The binder covers a mixed patch of LptE, an LPS-assembly lipoprotein from Bacterioplanes sanyensis that helps deliver lipopolysaccharide to the bacterial outer membrane. The patch combines helix, strand and loop, and greasy spots lie close to polar and charged ones. The binder is a 66-residue minibinder.

Target sequence: MLLASLMLSGCGWQLRGSTDLSAAMQVMHLHSQASERFNQHLRLQLQYSGVLLTQRADDAPVQLWISAADIERRELSVGSDGQVSEYELNARLQARLQRQQSDSDVLYEIEARRIFANDINNVTGTQNTERAQREALQQELANQLMRRLQFTQLEAP
Starting binder sequence: SLEEKRRIAEEHLNKLRALRAAQGKPITGDQIAQGVADLNKSLQAKGLPDPDVVQEFFEAALPLAQ

In silico complex, binder last:
Amino acid sequence: MLLASLMLSGCGWQLRGSTDLSAAMQVMHLHSQASERFNQHLRLQLQYSGVLLTQRADDAPVQLWISAADIERRELSVGSDGQVSEYELNARLQARLQRQQSDSDVLYEIEARRIFANDINNVTGTQNTERAQREALQQELANQLMRRLQFTQLEAP
Amino acid sequence: SLEEKRRIAEEHLNKLRALRAAQGKPITGDQIAQGVADLNKSLQAKGLPDPDVVQEFFEAALPLAQ
Repeated sequence: MLLASLMLSGCGWQLRGSTDLSAAMQVMHLHSQASERFNQHLRLQLQYSGVLLTQRADDAPVQLWISAADIERRELSVGSDGQVSEYELNARLQARLQRQQSDSDVLYEIEARRIFANDINNVTGTQNTERAQREALQQELANQLMRRLQFTQLEAP
Repeated sequence: SLEEKRRIAEEHLNKLRALRAAQGKPITGDQIAQGVADLNKSLQAKGLPDPDVVQEFFEAALPLAQ
């Protein structure tokens, strides 16, 4: 009894671990150029969703190709003294879901951004903040890719 | 409860064996993936998720695709 009416009855929890990934995605192989942080987080979410990740590409009917993240920093605002006051980090990542029985792949473009303050009186603290924000962007990109996979419907074979 | 998990997995494996017999040809990778999805749902419904048991099921199913 796992119908939409059950969800409407207010199960009440947002921390359910179940996934709604298409059955066709339940066995995958990953081809990732992304960071170790991204890959670890994505693999964990896929495994908690019940996805079996194969050691060999040949064993999986679905291949997921993942680019490295492209993270650009730009000046977001400037204070009255002409110094940068805030930086913006804009991360982009591309993924491609390739299915053995399909001639058309599913393409994903994932974006995430974070803003952090520049403290000219604490250069080391600002550098540590940027590093933490870059790590958080990796996790957010993996979270967003996971959501895109959850919203992707593949036809039954 | 490991014995129960393996019993459930064997039930799902027998479904794949029956499928292969009915269609008269090796099963496909997509049919194995459907079997994995079905096993995961059965285990979750009983509160018994276990990736190792699912891996054992997958490895036992691969020869049916030959």

Structures and outcomes here are computed, not measured: each change in binding reflects how a structure prediction model rates that variant's interface.

At the start, binder helix 2 supplies most of the contacts. D30 forms a salt bridge with target R99, A33 and V36 lie against V27, A37 sits by A23 and Q26, and N40 hydrogen-bonds to Q26 and to the backbone of G50. From helix 3, F58 covers V27, L52, T54 and D59, and L62 also meets D59. Each step mutates the best design so far, called the parent.

## Step 1: A37E

A37 sits in helix 2, facing the target. What happens when this small residue becomes a longer, charged glutamate?

The mutation is predicted to destabilize the complex, so the parent keeps A37. E37 still touches target A23 and Q26, as alanine did, but binder N40 loses its hydrogen bond to Q26. The extra size or charge probably disturbs a close fit.

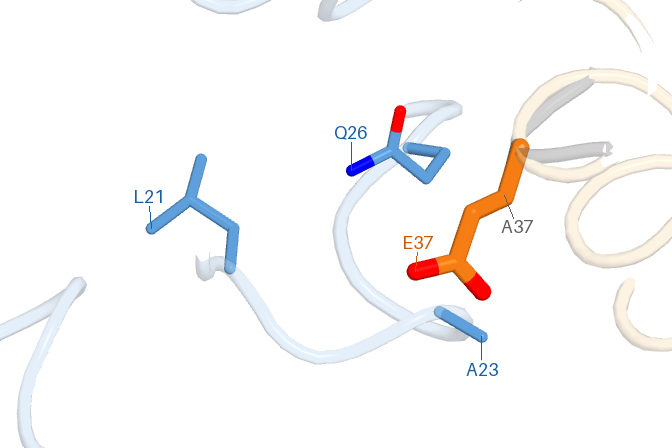
Close-up of A37E with target residues L21, A23 and Q26; the old side chain is gray, the new one orange and the target's residues blue. Dashes in these pictures mark polar contacts in a single prediction; only those that persist from model to model count as bonds in the text.

## Step 2: G29M

G29, early in helix 2, makes only slight contact with target P61. Does a long, nonpolar methionine do more here?

Predicted affinity is lower, and G29 stays. M29 does gain contact with target D59 and P61, while binder V36 loses its contact with Q26. That loss may contribute, but the contacts don't fully explain why added packing brings no benefit.

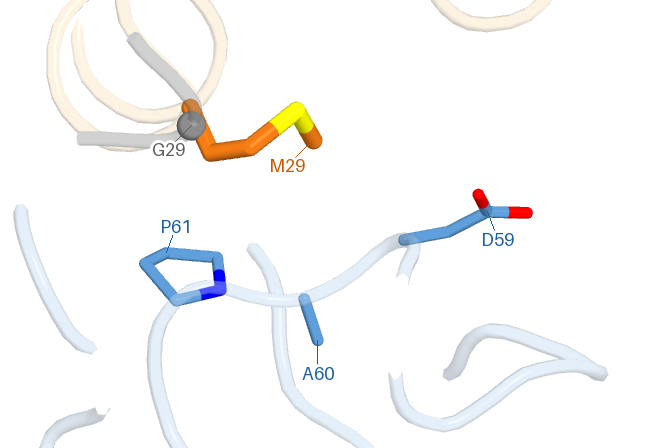
Close-up of G29M with target residues D59, A60 and P61.

## Step 3: V36P

V36 lies in the middle of helix 2, against target Q26 and V27. Can proline take its place?

The modelled interaction gets much weaker, and the parent is unchanged. The model finds no reliable placement for this variant, so there are no new contacts to compare. Proline fits poorly inside a helix, which is a likely reason.

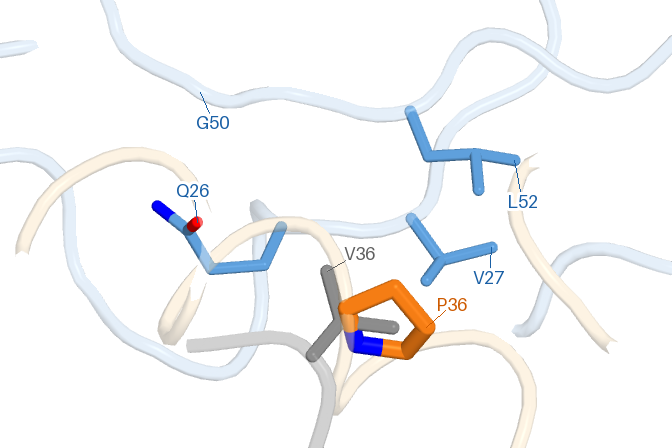
Close-up of V36P, laid onto the earlier design's pose, with target residues Q26, V27, G50 and L52.

## Step 4: Q44R

Q44 is near the end of helix 2, with only a light touch on target S18. What does a positive charge do at this position?

Q44R is expected to enhance affinity, and R44 joins the parent. The contact is still light, but it now falls on target D20 instead of S18. Attraction between arginine's positive charge and the aspartate's negative one plausibly helps.

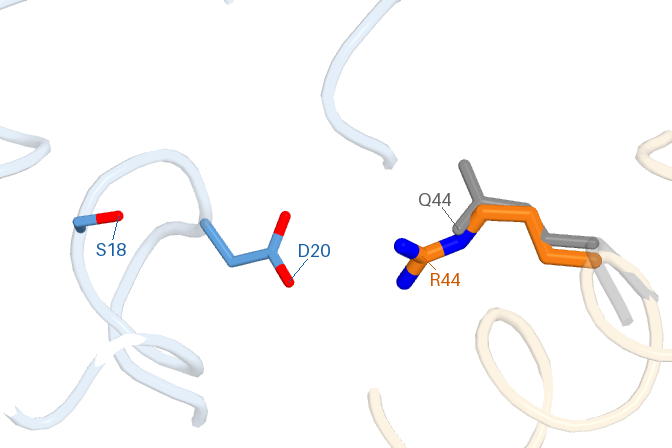
Close-up of Q44R with target residues S18 and D20.

## Step 5: F58H

F58, in helix 3, rests on target V27, L52, T54 and D59. Will histidine, a smaller and more polar ring, serve as well?

A large drop in predicted affinity follows, and F58 stays. No trustworthy pose emerges, so the new contacts are unknown. Histidine's polarity may suit the greasy V27 and L52 less well than phenylalanine does.

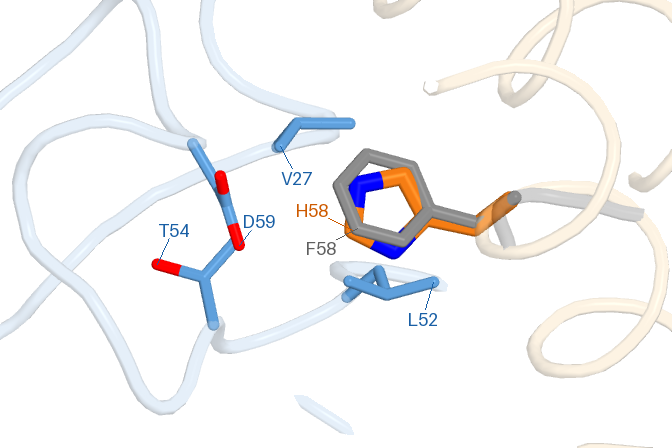
Close-up of F58H, laid onto the earlier design's pose, with target residues V27, L52, T54 and D59.

## Step 6: N40L

In helix 2, N40 hydrogen-bonds to target Q26 and to the backbone of G50, and also lies against G50. What if it becomes leucine, similar in size but nonpolar?

This mutation is predicted to destabilize the complex, and it is not kept. L40 still rests on target G50, but the hydrogen bonds are gone. Leucine's side chain cannot form them, which probably accounts for the loss.

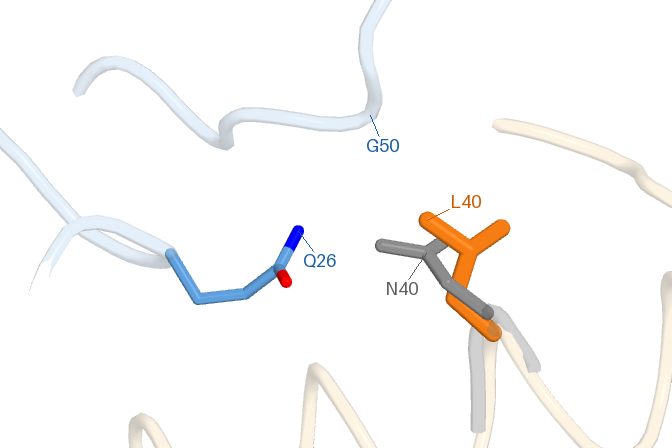
Close-up of N40L with target residues Q26 and G50.

## Step 7: S42D

S42 is in helix 2 but has no steady contact with the target. Does a negative charge matter there?

It does in the model: the predicted interaction becomes far weaker, and the parent retains S42. The variant has no dependable pose, and since serine touched nothing on the target, the contacts offer no explanation.

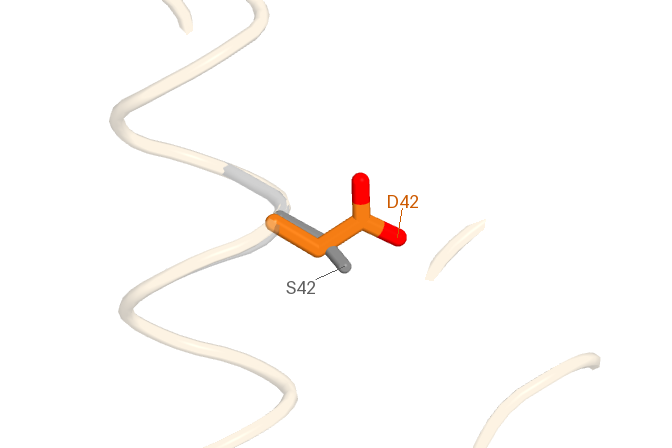
Close-up of S42D, laid onto the earlier design's pose, with no target residue close enough to be drawn.

## Step 8: D30Y

D30, near the start of helix 2, forms a salt bridge with target R99 and touches P157. What happens if tyrosine replaces it, giving up the charge for a large aromatic ring?

D30Y is predicted to stabilize the complex, and Y30 enters the parent alongside R44. The salt bridge disappears. In exchange, Y30 lies against target A24, P61, Q100, A156 and P157, and hydrogen-bonds to the backbone of P61 and Q100. A broad ring with a polar hydroxyl seems to suit this mixed pocket better than a small charged group.

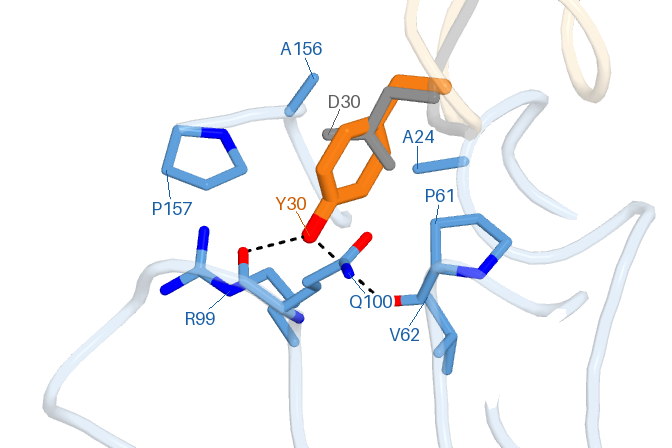
Close-up of D30Y with target residues A24, P61, V62, R99, Q100, A156 and P157.

## Step 9: N40D

N40 still hydrogen-bonds to target Q26 and the backbone of G50. Can aspartate, nearly the same size but negatively charged, stand in?

Predicted affinity is much lower, so N40 remains. The model gives no confident arrangement to inspect. As the two side chains are so alike in size, the added charge is the likelier culprit.

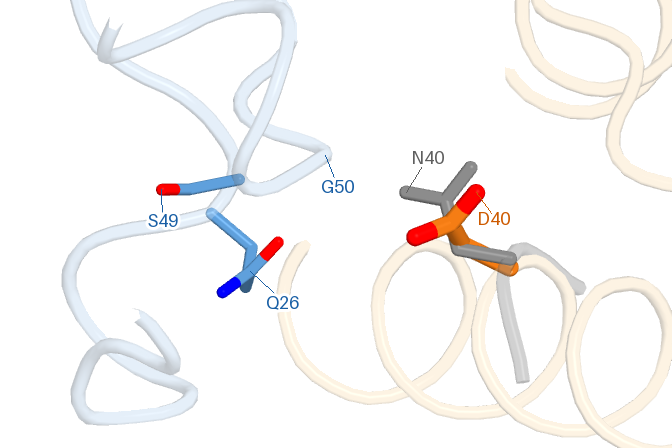
Close-up of N40D with target residues Q26, S49 and G50.

## Step 10: N40S

Serine is polar like asparagine, only shorter. Is that enough at position 40?

Apparently not: the mutation is expected to reduce affinity severely, and the parent stands. S40 only grazes target G50 and makes neither of asparagine's hydrogen bonds. Elsewhere, binder R44 loses a hydrogen bond to the backbone of target Y48. The shorter side chain probably falls short of its partners.

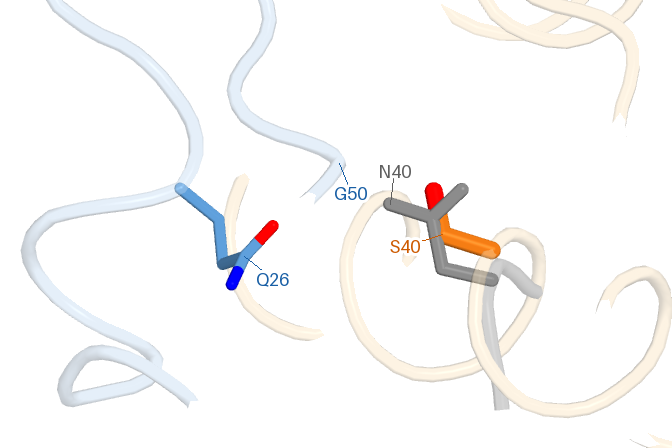
Close-up of N40S with target residues Q26 and G50.

## Step 11: A37I

A37 lies beside target A23 and Q26. How does a bulky, nonpolar isoleucine fare there?

The complex is predicted to be strongly destabilized, and A37 stays. With no firm pose, the new contacts can't be read. Isoleucine carries no charge, so size alone may be a problem at this position.

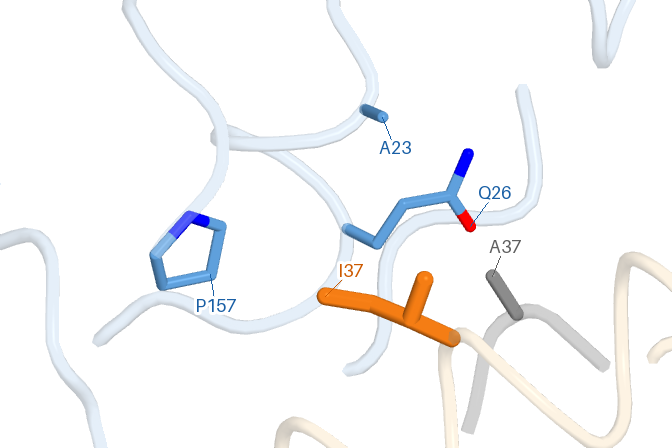
Close-up of A37I with target residues A23, Q26 and P157.

## Step 12: Q55H

Q55, in helix 3, lightly touches target L52. Does histidine change anything?

Predicted affinity is essentially unchanged, and the parent keeps Q55. H55 makes the same light contact with L52, which fits a position that contributes little either way.

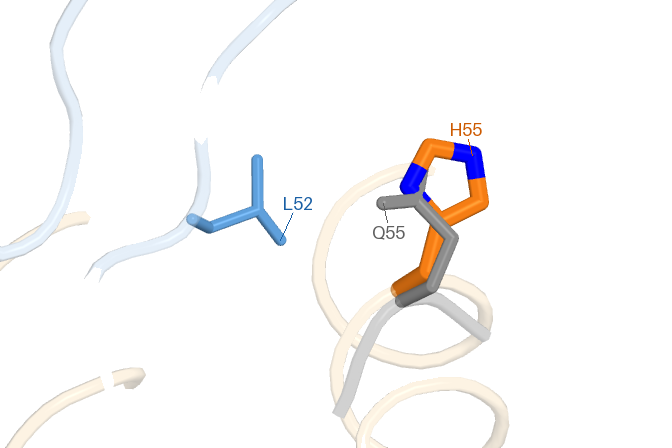
Close-up of Q55H with target residue L52.

## Step 13: Y30I

Y30 touches target A24, P61, Q100, A156 and P157 and hydrogen-bonds to the backbone of P61 and Q100. Could isoleucine hold this place with nonpolar contact alone?

The modelled interaction gets far weaker, and Y30 stays. I30 keeps only P61 and P157, and the hydrogen bonds vanish. Binder L62 also loses its contact with D59. Isoleucine is smaller and has no polar group, so it probably can't replace what tyrosine provides.

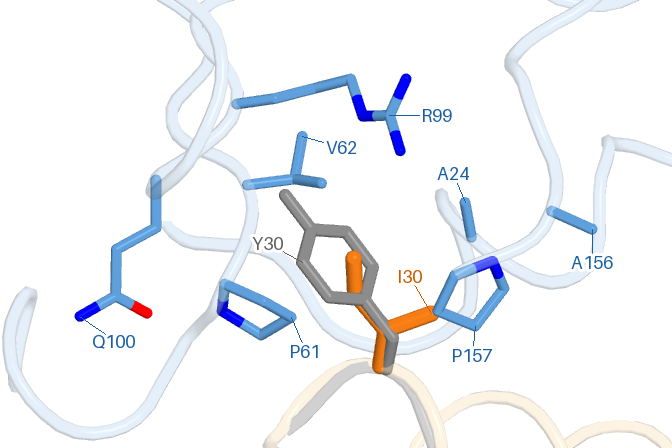
Close-up of Y30I with target residues A24, P61, V62, R99, Q100, A156 and P157.

## Step 14: F58H

This is the mutation from step 5, now in a parent that has Y30. Does the new background change the answer?

It is still predicted to destabilize the complex, though less drastically than before, and F58 is retained. This time there is a pose to read. H58 touches target V27 and L52 and hydrogen-bonds to the backbone of D59, but loses T54, while binder Q55 gains contact with L52. Those gains don't make up for the phenylalanine, perhaps because histidine is less greasy.

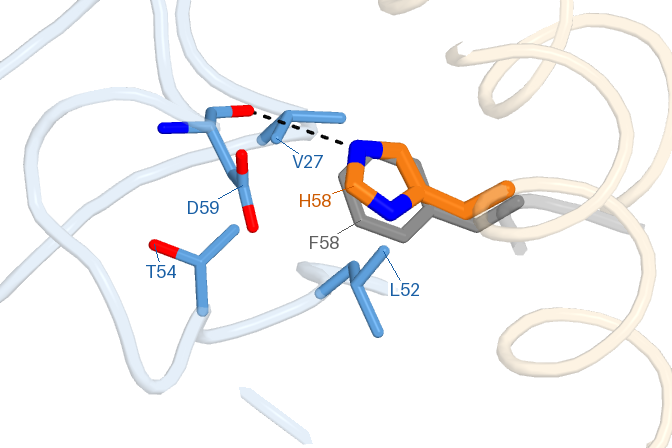
Close-up of F58H with target residues V27, L52, T54 and D59.

## Step 15: Y30M

Methionine is long and nonpolar. Can it fill tyrosine's place at position 30?

Affinity is expected to fall sharply, and the parent holds on to Y30. No reliable pose results. Methionine has neither an aromatic ring nor a hydroxyl, and the lack of either could matter.

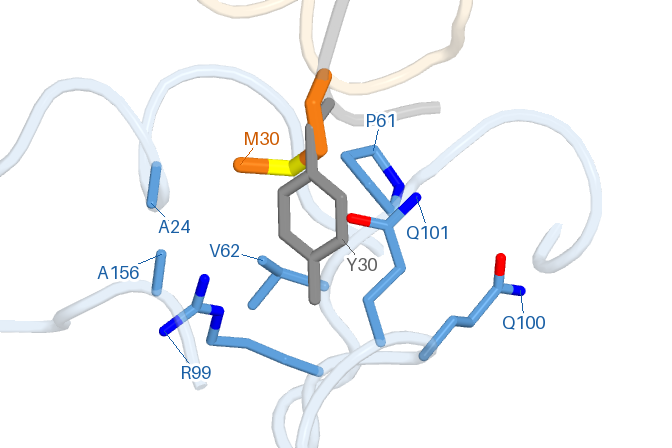
Close-up of Y30M with target residues A24, P61, V62, R99, Q100, Q101 and A156.

## Step 16: A37V

Valine is only modestly larger than alanine. Is there room for it at position 37?

The prediction is a much less stable complex, so A37 remains. V37 still touches target A23 and Q26, but its neighbors suffer: binder V36 loses Q26, and N40 loses both its hydrogen bond to Q26 and its contact with G50. Even this small increase in size seems to upset the fit.

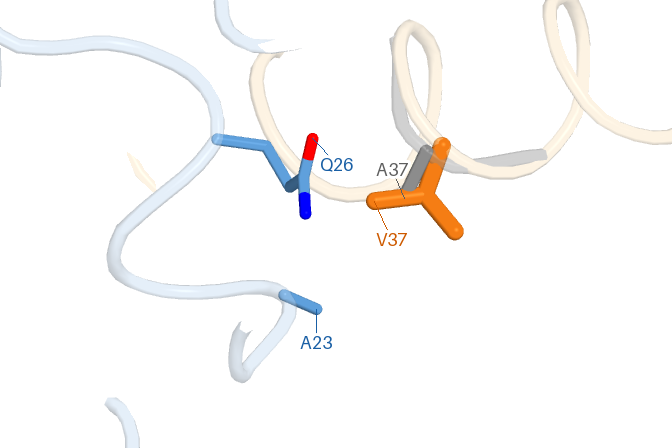
Close-up of A37V with target residues A23 and Q26.

## Step 17: Y30L

What does leucine, nonpolar and without a ring, do at position 30?

Predicted affinity is far lower, and Y30 stays. L30 touches target A24, P61 and Q101, but contact with Q100, A156 and P157 is lost along with the backbone hydrogen bonds. Greasiness alone again seems insufficient.

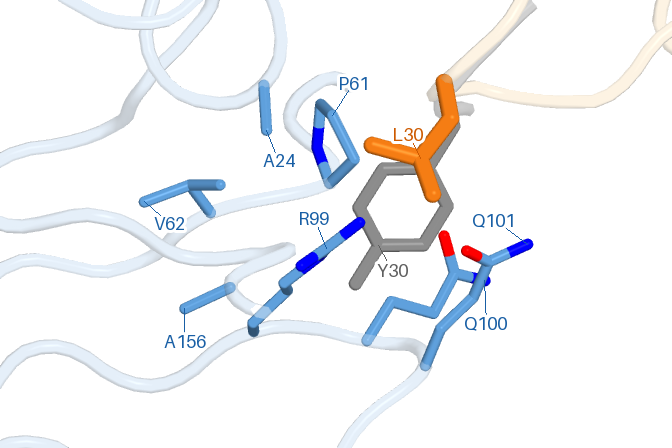
Close-up of Y30L with target residues A24, P61, V62, R99, Q100, Q101 and A156.

## Step 18: F58L

Leucine is nonpolar like phenylalanine but has no ring. Does it do the same job at position 58?

The interaction is modelled as much weaker, and the parent keeps F58. L58 holds on to target V27 and L52 but loses T54 and D59. Binder V36 and V54 pick up contact with L52, without rescuing the prediction. The broad aromatic ring probably covers this area better.

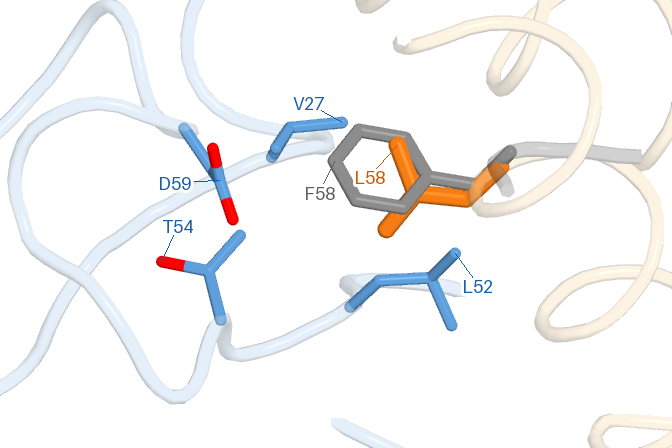
Close-up of F58L with target residues V27, L52, T54 and D59.

## Step 19: N40P

N40 sits within helix 2 and hydrogen-bonds to the target. What does proline do in its place?

It is predicted to destabilize the complex severely, and N40 is kept. The model offers no dependable pose. Proline's side chain can't form asparagine's hydrogen bonds, and it also fits badly within a helix; either could be responsible.

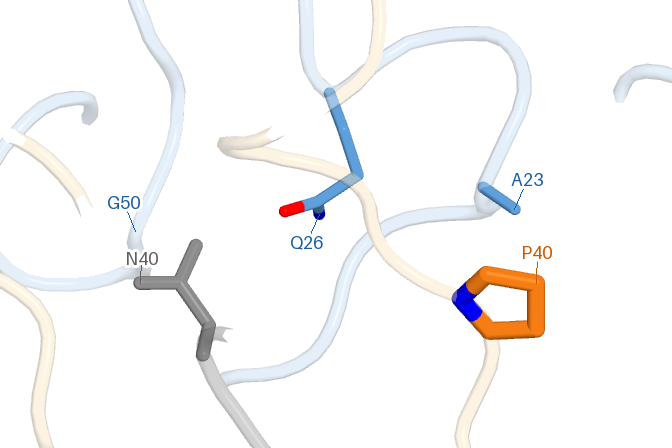
Close-up of N40P, laid onto the earlier design's pose, with target residues A23, Q26 and G50.

## What this target wants from a binder

The best design overall is the parent left after the last step: the starting binder with Q44R/D30Y.

Final binder sequence: SLEEKRRIAEEHLNKLRALRAAQGKPITGYQIAQGVADLNKSLRAKGLPDPDVVQEFFEAALPLAQ

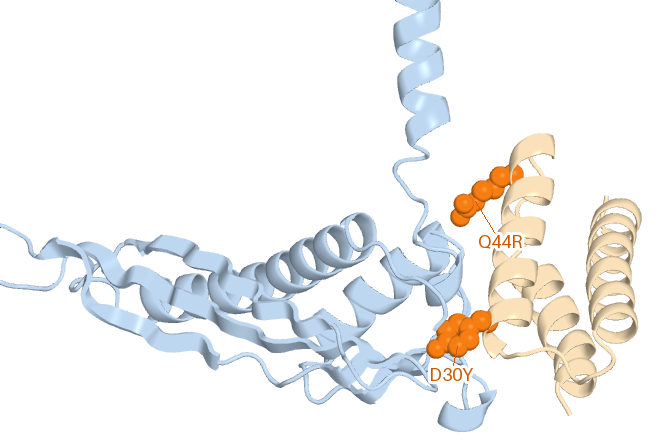
The whole final complex, with the target pale blue, the binder pale orange, and the side chains that differ from the start shown as orange spheres.

Its predicted affinity is far higher than the starting design's, and its modelled interface is confident. Whether it binds in reality is unknown.

The predictions favor a large aromatic residue with a polar group at position 30, where tyrosine meets target A24, P61, Q100, A156 and P157. Aspartate does less well there, and isoleucine, leucine and methionine do much worse. Position 37, beside A23 and Q26, favors a small residue: glutamate, valine and isoleucine all lose. Position 40 favors asparagine, which hydrogen-bonds to Q26 and the backbone of G50; leucine, aspartate, serine and proline each fall short.

At position 44, a positive charge is favored. In the final model, R44 forms a salt bridge with D20 and hydrogen-bonds to the backbone of Y48 and S49. Position 58 favors phenylalanine over V27, L52, T54 and D59, with histidine and leucine both weaker. V36 does better than proline, the only alternative tried, while A33 and L62 make contacts but were never varied.

The predictions advise against proline within helix 2, extra bulk at position 37, and trading the hydrogen bonds of Y30 or N40 for nonpolar contact alone. They also caution that new contact isn't always a gain, as G29M shows, and that a residue away from the target can still matter, as S42D shows for reasons the contacts leave open.